The target, a response regulator receiver domain-containing protein from Solirubrobacter, poses a problem of mixed chemistry. Its site combines a helix bearing nonpolar side chains with acidic, basic and hydroxyl groups nearby, so a binder has to cover a greasy surface without burying polar groups unpaired. All structures and binding effects described here are computed, and none is measured.

Target sequence: MPELPSALVVDDDPVSLMLLSAWATGAGLKPATATDGLQAHRILLSGLKPAVIVTDIEMPKLDGHALIKRVRENVALSTIPVIVVSSQPPEDEHEADHWFGKGDSARVTSVLRAVAAAAG

Starting design, a helical minibinder of 71 residues: SPLELLREIYEAWKRENGRPRIKDPERAERLLRELYRSAPAAFAAAIEVLLEQMDEESRRILRRIRDRILA

Folding the sequences together gives this model.
Amino acid sequence: MPELPSALVVDDDPVSLMLLSAWATGAGLKPATATDGLQAHRILLSGLKPAVIVTDIEMPKLDGHALIKRVRENVALSTIPVIVVSSQPPEDEHEADHWFGKGDSARVTSVLRAVAAAAG
Amino acid sequence: SPLELLREIYEAWKRENGRPRIKDPERAERLLRELYRSAPAAFAAAIEVLLEQMDEESRRILRRIRDRILA
Repeated sequence: MPELPSALVVDDDPVSLMLLSAWATGAGLKPATATDGLQAHRILLSGLKPAVIVTDIEMPKLDGHALIKRVRENVALSTIPVIVVSSQPPEDEHEADHWFGKGDSARVTSVLRAVAAAAG
Repeated sequence: SPLELLREIYEAWKRENGRPRIKDPERAERLLRELYRSAPAAFAAAIEVLLEQMDEESRRILRRIRDRILA
């Protein structure tokens, strides 16, 4: 039986983490969770190859901008789609593939479903 | 089921991070209102799991949030 593709969900707020994890599961992805960018980066370095990274920006230790930079700088990880879900507006030179607000659940879910379908 | 999945996520989370707590009650309420609006069944499951998994102070905050959302 094939394994579901993974989503790495990164948010330091446990309520938000639960929300995003529930939506990833509903889209056909298996969530792996991290509470800050440093933990997320360690998971990626341990060998997880997620179909998508969903991350907040404002997080302790390593924020979402720094996480995305490390992902893009690592050849093995650099093409993984990154979705930012944040209350902050997008910056002109961000490296995320999508940037949504926390109230944008339908659009986030739609992108997650498309990623899950492409990975399968 | 969404309930079982959310339990599994938080059990794994607790092993690595300890019991979750609400750091910002106003933010927590906005997020839970969004979940209620977009997926009421998932909201019910999320409330149940959060009440199981969170510390005592967060549970008190969560009950008040739930009551306000459902009023």

Each candidate is built on the running best and compared with it. Substitutions are always in the binder, and target residues are marked as such.

## Candidate 1: L32Y/E34D/A46R

L32 rests on target V15 and A46 on target M18, while E34 touches target G103 and hydrogen-bonds to target S105. Predicted affinity is far lower with these substitutions. No reliable binding geometry emerges. A long, charged arginine may crowd the target methionine, but its share of the loss is not isolated.

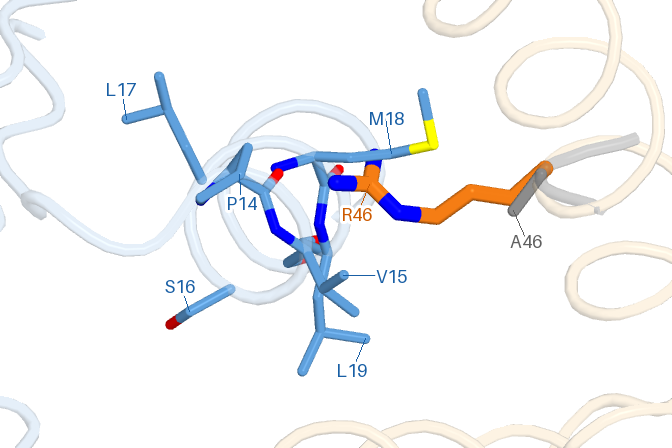
A46R overlaid on the earlier pose near target V15, M18 and L19, with the old side chain gray, the new one orange and target residues blue. Each close-up shows one of several predicted models, with close polar atoms joined by dashes; only those that persist from model to model count as bonds in the text.

## Candidate 2: N17R

N17, in helix 1, has no steady partner on the target. Arginine here is disfavored by the calculation. The binder's placement becomes uncertain, and the contacts do not explain why.

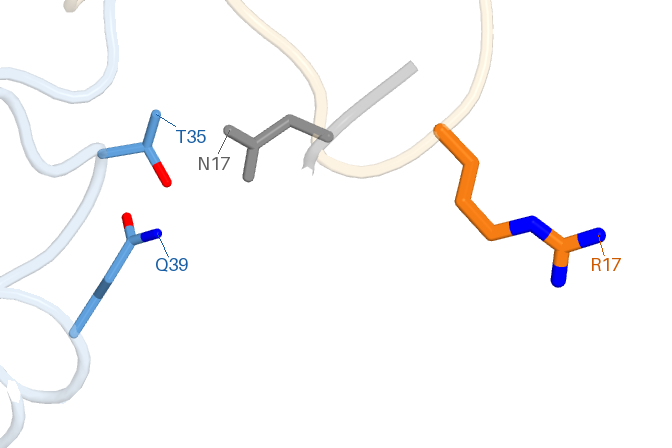
N17R overlaid on the earlier pose, with target T35 and Q39.

## Candidate 3: Y10M/W13L/R21W

Y10 covers target P14 and M18 and hydrogen-bonds to the backbone of that proline. W13 lies on target T35, and loop residue R21 grazes target P14. The modelled interaction gets weaker, with no dependable pose. Losing two aromatic surfaces and the tyrosine hydroxyl is a plausible cause, though R21W may contribute.

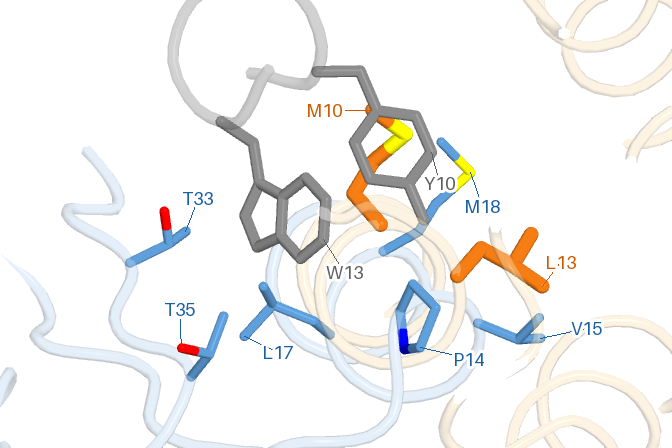
Y10M and W13L superimposed on the earlier pose, beside target P14, M18 and T35.

## Candidate 4: R27Y

R27, in helix 2, touches target D13 but sits near the like charge of target K102. Predicted affinity is about the same, and the substitution is not kept. In a shifted pose, Y27 lies against target K102, W13 reaches target P14 and L32 reaches target L19, while A46 and V49 leave target M18. The gains and losses may cancel.

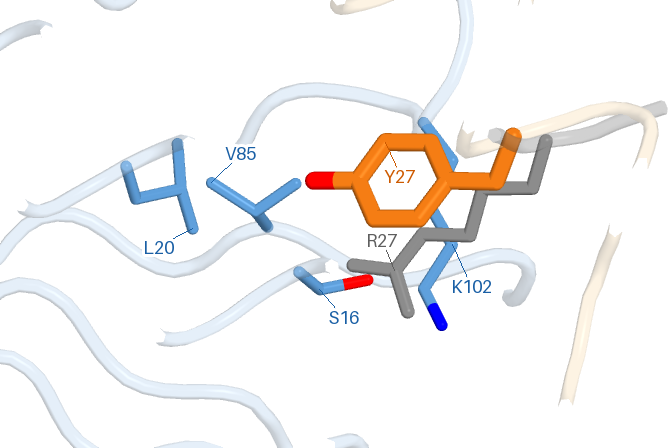
R27Y near target S16 and K102, with the old binder overlaid on the new pose.

## Candidate 5: L5V/L6A/E34D

L5 brushes target T25, L6 contacts target M18, and E34 meets target G103 and S105. The calculation is essentially indifferent, so the starting design stays. The binder shifts: D34 moves to target L19, and A6 still touches target M18, which V49 leaves. I9 gains target L17 and M18, and W13 hydrogen-bonds to the backbone of target D12, perhaps offsetting the lost bond to target S105.

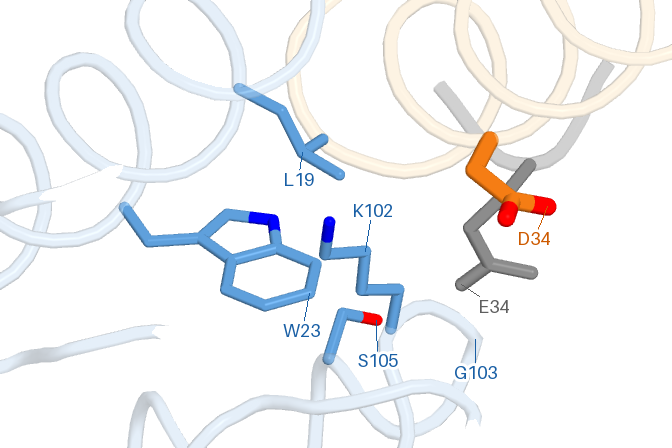
E34D among target L19, W23, G103 and S105.

## Candidate 6: L31Y

L31, in helix 2, nestles against target V15, S16 and K102. Tyrosine is computed to be unfavorable. The complex is left poorly defined, possibly because a rigid ring with a polar tip does not fit the space that leucine fills.

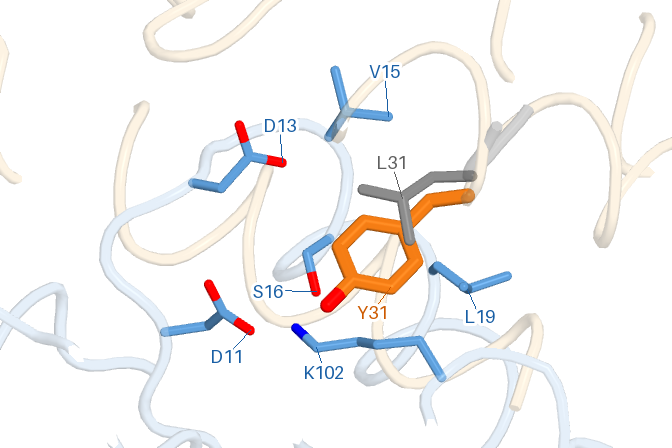
L31Y placed on the earlier pose, with target V15, S16 and K102.

## Candidate 7: K23Y/E34D/S38N

Loop residue K23 skims target D12, S38 skims target W23 and S105, and E34 hydrogen-bonds to that serine. Predicted affinity is lower, and the binder cannot be placed with confidence. The shorter aspartate may lose its hydrogen bond without compensation, although either companion substitution could be responsible.

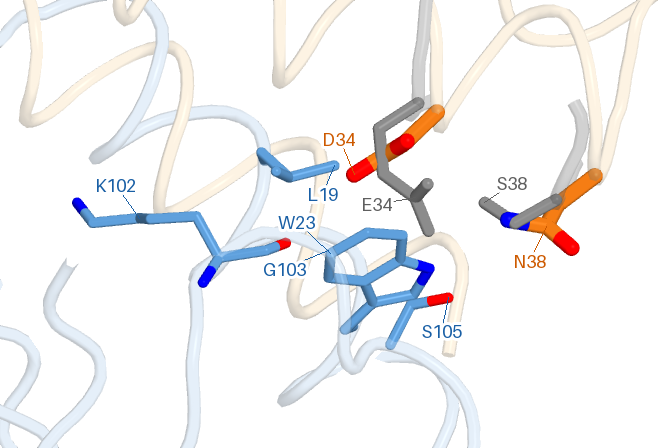
E34D and S38N overlaid on the earlier pose near target W23 and S105.

## Candidate 8: L5I/L6I/K23L

L6 sits on target M18, while L5 and K23 make only glancing contact with target T25 and D12, respectively. The calculation disfavors this set and yields no trustworthy pose. Isoleucine branches closer to the backbone than leucine and may fit helix 1 less well, but K23L confounds that reading.

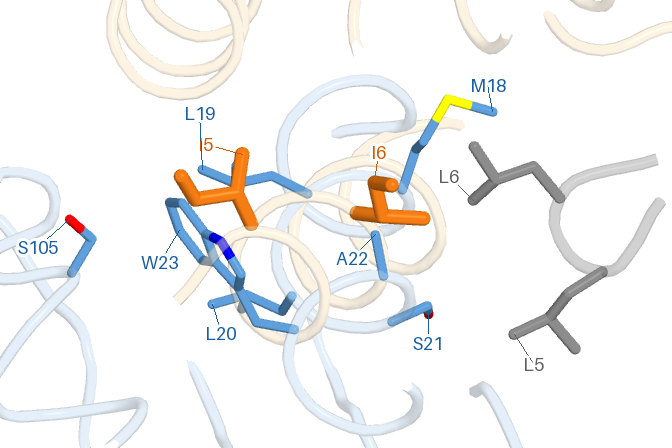
L5I and L6I superimposed on the earlier pose, with target M18, S21 and A22.

## Candidate 9: Y10M/L32N/A46L

All three original residues meet the target's nonpolar patch: Y10 at target P14 and M18, L32 at target V15, and A46 at target M18. Modelled binding weakens, and the new contacts are uncertain. The missing hydroxyl, a polar amide facing valine and extra bulk at position 46 are each possible causes.

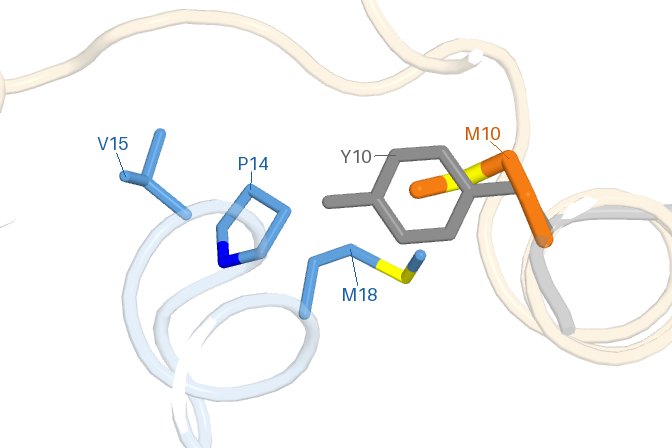
Y10M beside target P14, V15 and M18.

## Candidate 10: L6F

L6 projects from helix 1 onto target M18. With phenylalanine, predicted affinity is far higher, and this design becomes the running best. F6 keeps target M18 and extends to target A22. Elsewhere, W13 gains target P14, and E34 gains target L19 and W23. The broad ring probably covers the nonpolar face of the target helix more fully, helping the rest of the binder settle.

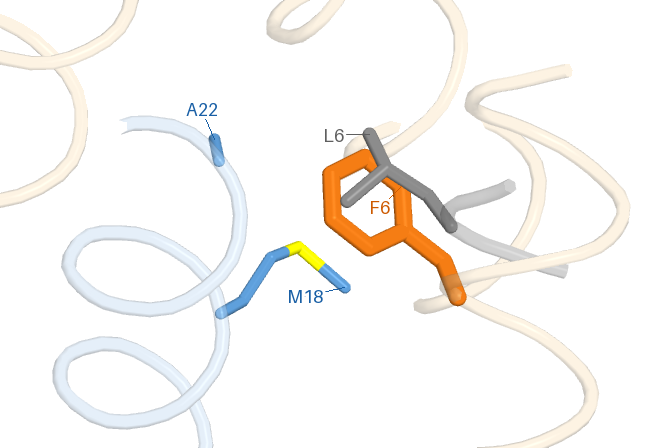
L6F with target M18 and A22.

## Candidate 11: A12R/N17R/A39M

In the L6F design, A12 and loop residue A39 lack steady target contacts, and N17 only grazes target T35. The modelled interaction gets much stronger, so all three substitutions are carried forward.

R12 hydrogen-bonds to the backbone of target T33, R17 touches and hydrogen-bonds to target T35, and M39 covers target A22 and W23. In addition, L5 settles on target T25, Y10 bonds to the backbone of target M18, and E16 bonds to target Q39. Longer side chains appear to widen the interface, with donors for its polar edge and methionine for its nonpolar one. No single substitution can take the credit, and N17R alone is disfavored in the starting design.

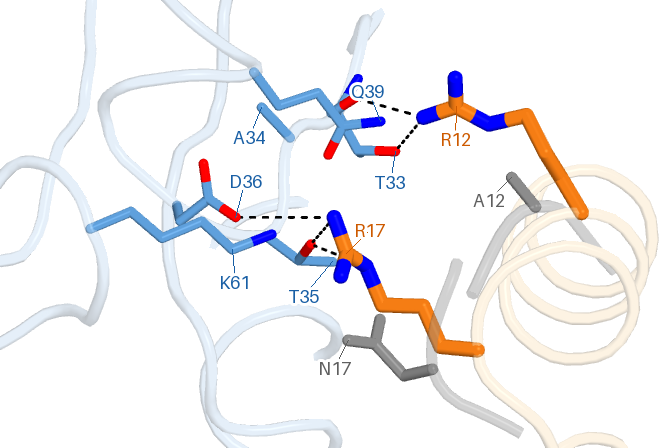
A12R and N17R near target T33, T35 and Q39.

## Candidate 12: P2R/R21G/A42P

P2 has no stable target partner, while R21 and A42 lightly touch target P14 and A22, respectively. The combination is computed to be strongly unfavorable. P42 meets target A22, and I9 and W13 gain contacts, but L5 loses target T25, F6 loses target A22, and Y10 loses its bond to target P14. Proline in helix 3 or a more flexible glycine loop may alter how helix 1 is presented.

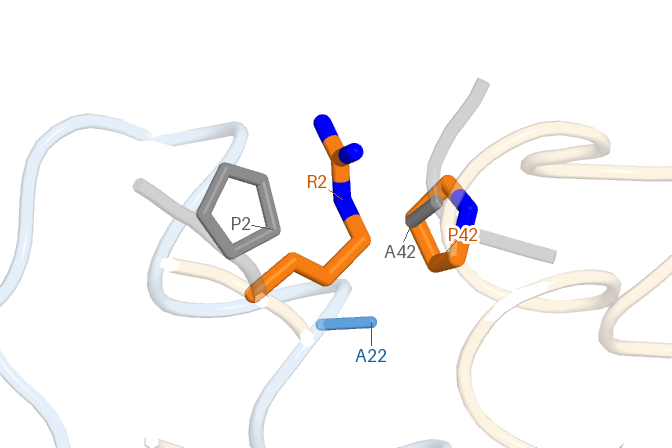
A42P and P2R, with target A22.

## Candidate 13: R17Q/R21M/L50N

R17 hydrogen-bonds to target T35, R21 skims target P14, and L50 in helix 3 rests on target M18. Predicted affinity falls sharply. Q17 and N50 retain only faint contact, and M21 has no steady partner. Y10 also loses its backbone hydrogen bonds, and L5 leaves target T25. Shorter reach at position 17 and a polar group beside the target methionine could both contribute.

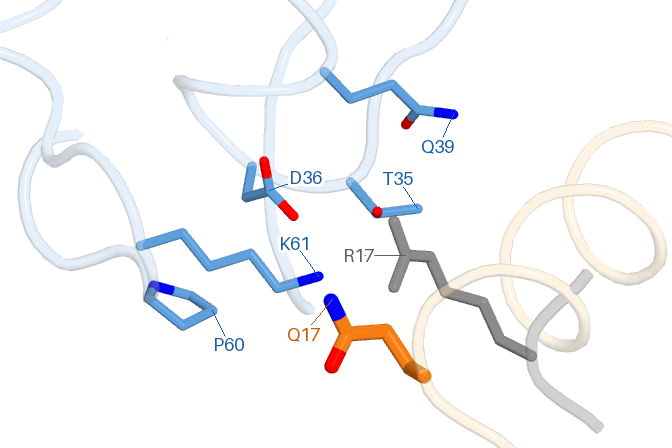
R17Q near target T35, D36 and Q39.

## Candidate 14: I9L/E16R/A42F

I9 contacts target T33, E16 hydrogen-bonds to target Q39, and A42 brushes target A22. Modelled binding is roughly unchanged, and the running best stands. L9 adds target L17, F42 covers target A22 and T25, and R16 forms a salt bridge with target D36. However, R16 also approaches the positive target residues R42 and K61, R17 loses its bond to target T35, and target M18 loses its bond from Y10 and its contact with V49. These costs may balance the gains.

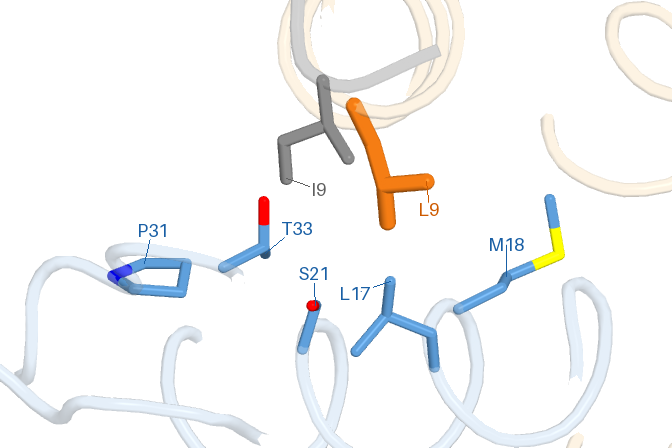
I9L among target L17, M18, P31 and T33.

## Candidate 15: E34D

E34 now lies along target L19, W23 and G103 and hydrogen-bonds to target S105. Aspartate is disfavored by the calculation. D34 merely grazes target K102 and G103, although R27 gains a hydrogen bond to target S16. Since the charge is conserved, lost reach is the likely cause. In candidate 5, the companion substitutions and shifted pose may mask this cost.

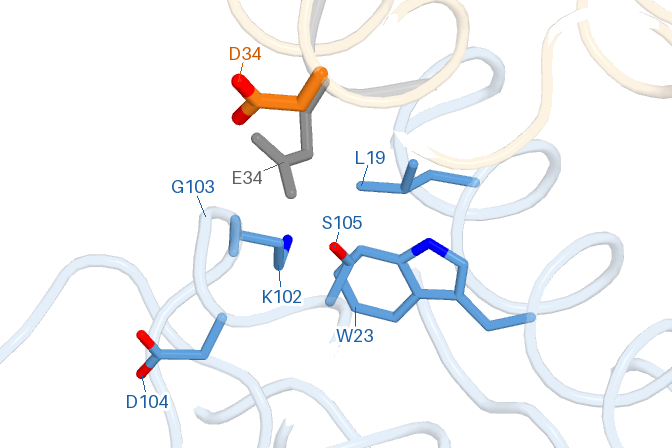
E34D with target L19, W23, K102, G103 and S105.

## Candidate 16: E34K

The same glutamate, spanning target L19, W23, G103 and S105, becomes lysine. Predicted affinity is lower. K34 lies against target K102 and G103, giving up the serine hydrogen bond and the nonpolar contacts. Length alone seems insufficient, perhaps because an ammonium group cannot accept a hydrogen bond as a carboxylate does.

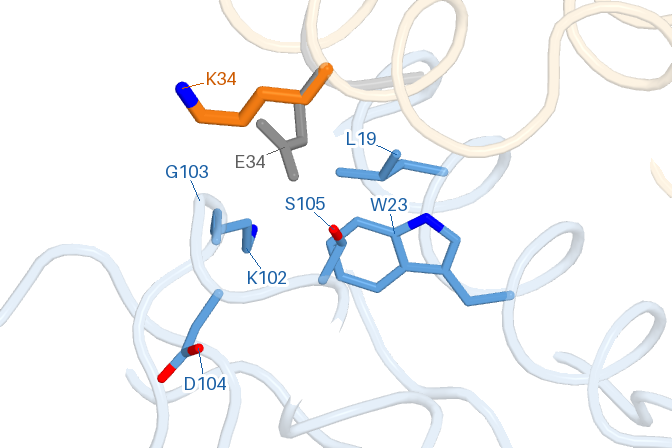
E34K with target W23, K102, G103 and S105.

## The design and its lessons

Candidate 11 is the overall best. It carries L6F/A12R/N17R/A39M, has a confidently modelled interface, and is far above the starting design in predicted affinity.

Final sequence: SPLELFREIYERWKRERGRPRIKDPERAERLLRELYRSMPAAFAAAIEVLLEQMDEESRRILRRIRDRILA

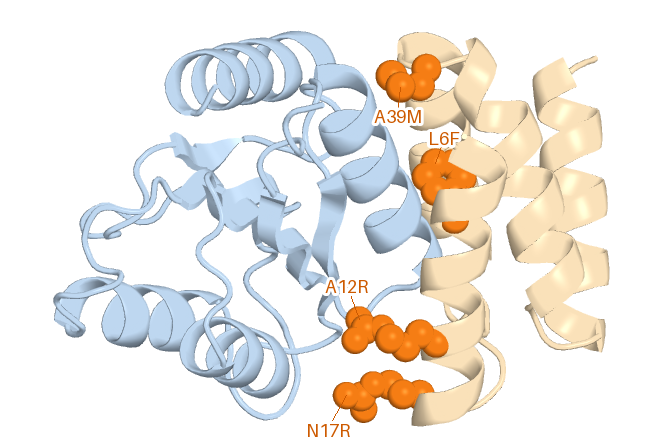
The final complex, with the target pale blue, the binder pale orange and side chains that differ from the start as orange spheres.

The predictions favor broad nonpolar coverage of the target helix from P14 to W23. Phenylalanine at binder position 6 is the clearest single gain. Y10 and W13 add aromatic surface, with the tyrosine also bonding to target backbone. Leucines 31, 32 and 35 cover target V15 and L19, while A46, V49 and L50 gather around target M18.

At the edges, the calculations favor side chains with both reach and matching chemistry. Glutamate is preferred at binder position 34 over aspartate or lysine. Arginines at 12 and 17, facing target T33 and T35, and methionine at 39, facing target A22 and W23, are supported as a group.

The predictions argue against tyrosine at binder position 31. Less certainly, because these changes come in combinations, they disfavor removing the aromatic rings at 10 and 13, placing asparagine at 32 or 50, enlarging position 46, and introducing glycine at 21 or proline at 42. New contacts bring no clear computed benefit when they come at the expense of those around target M18.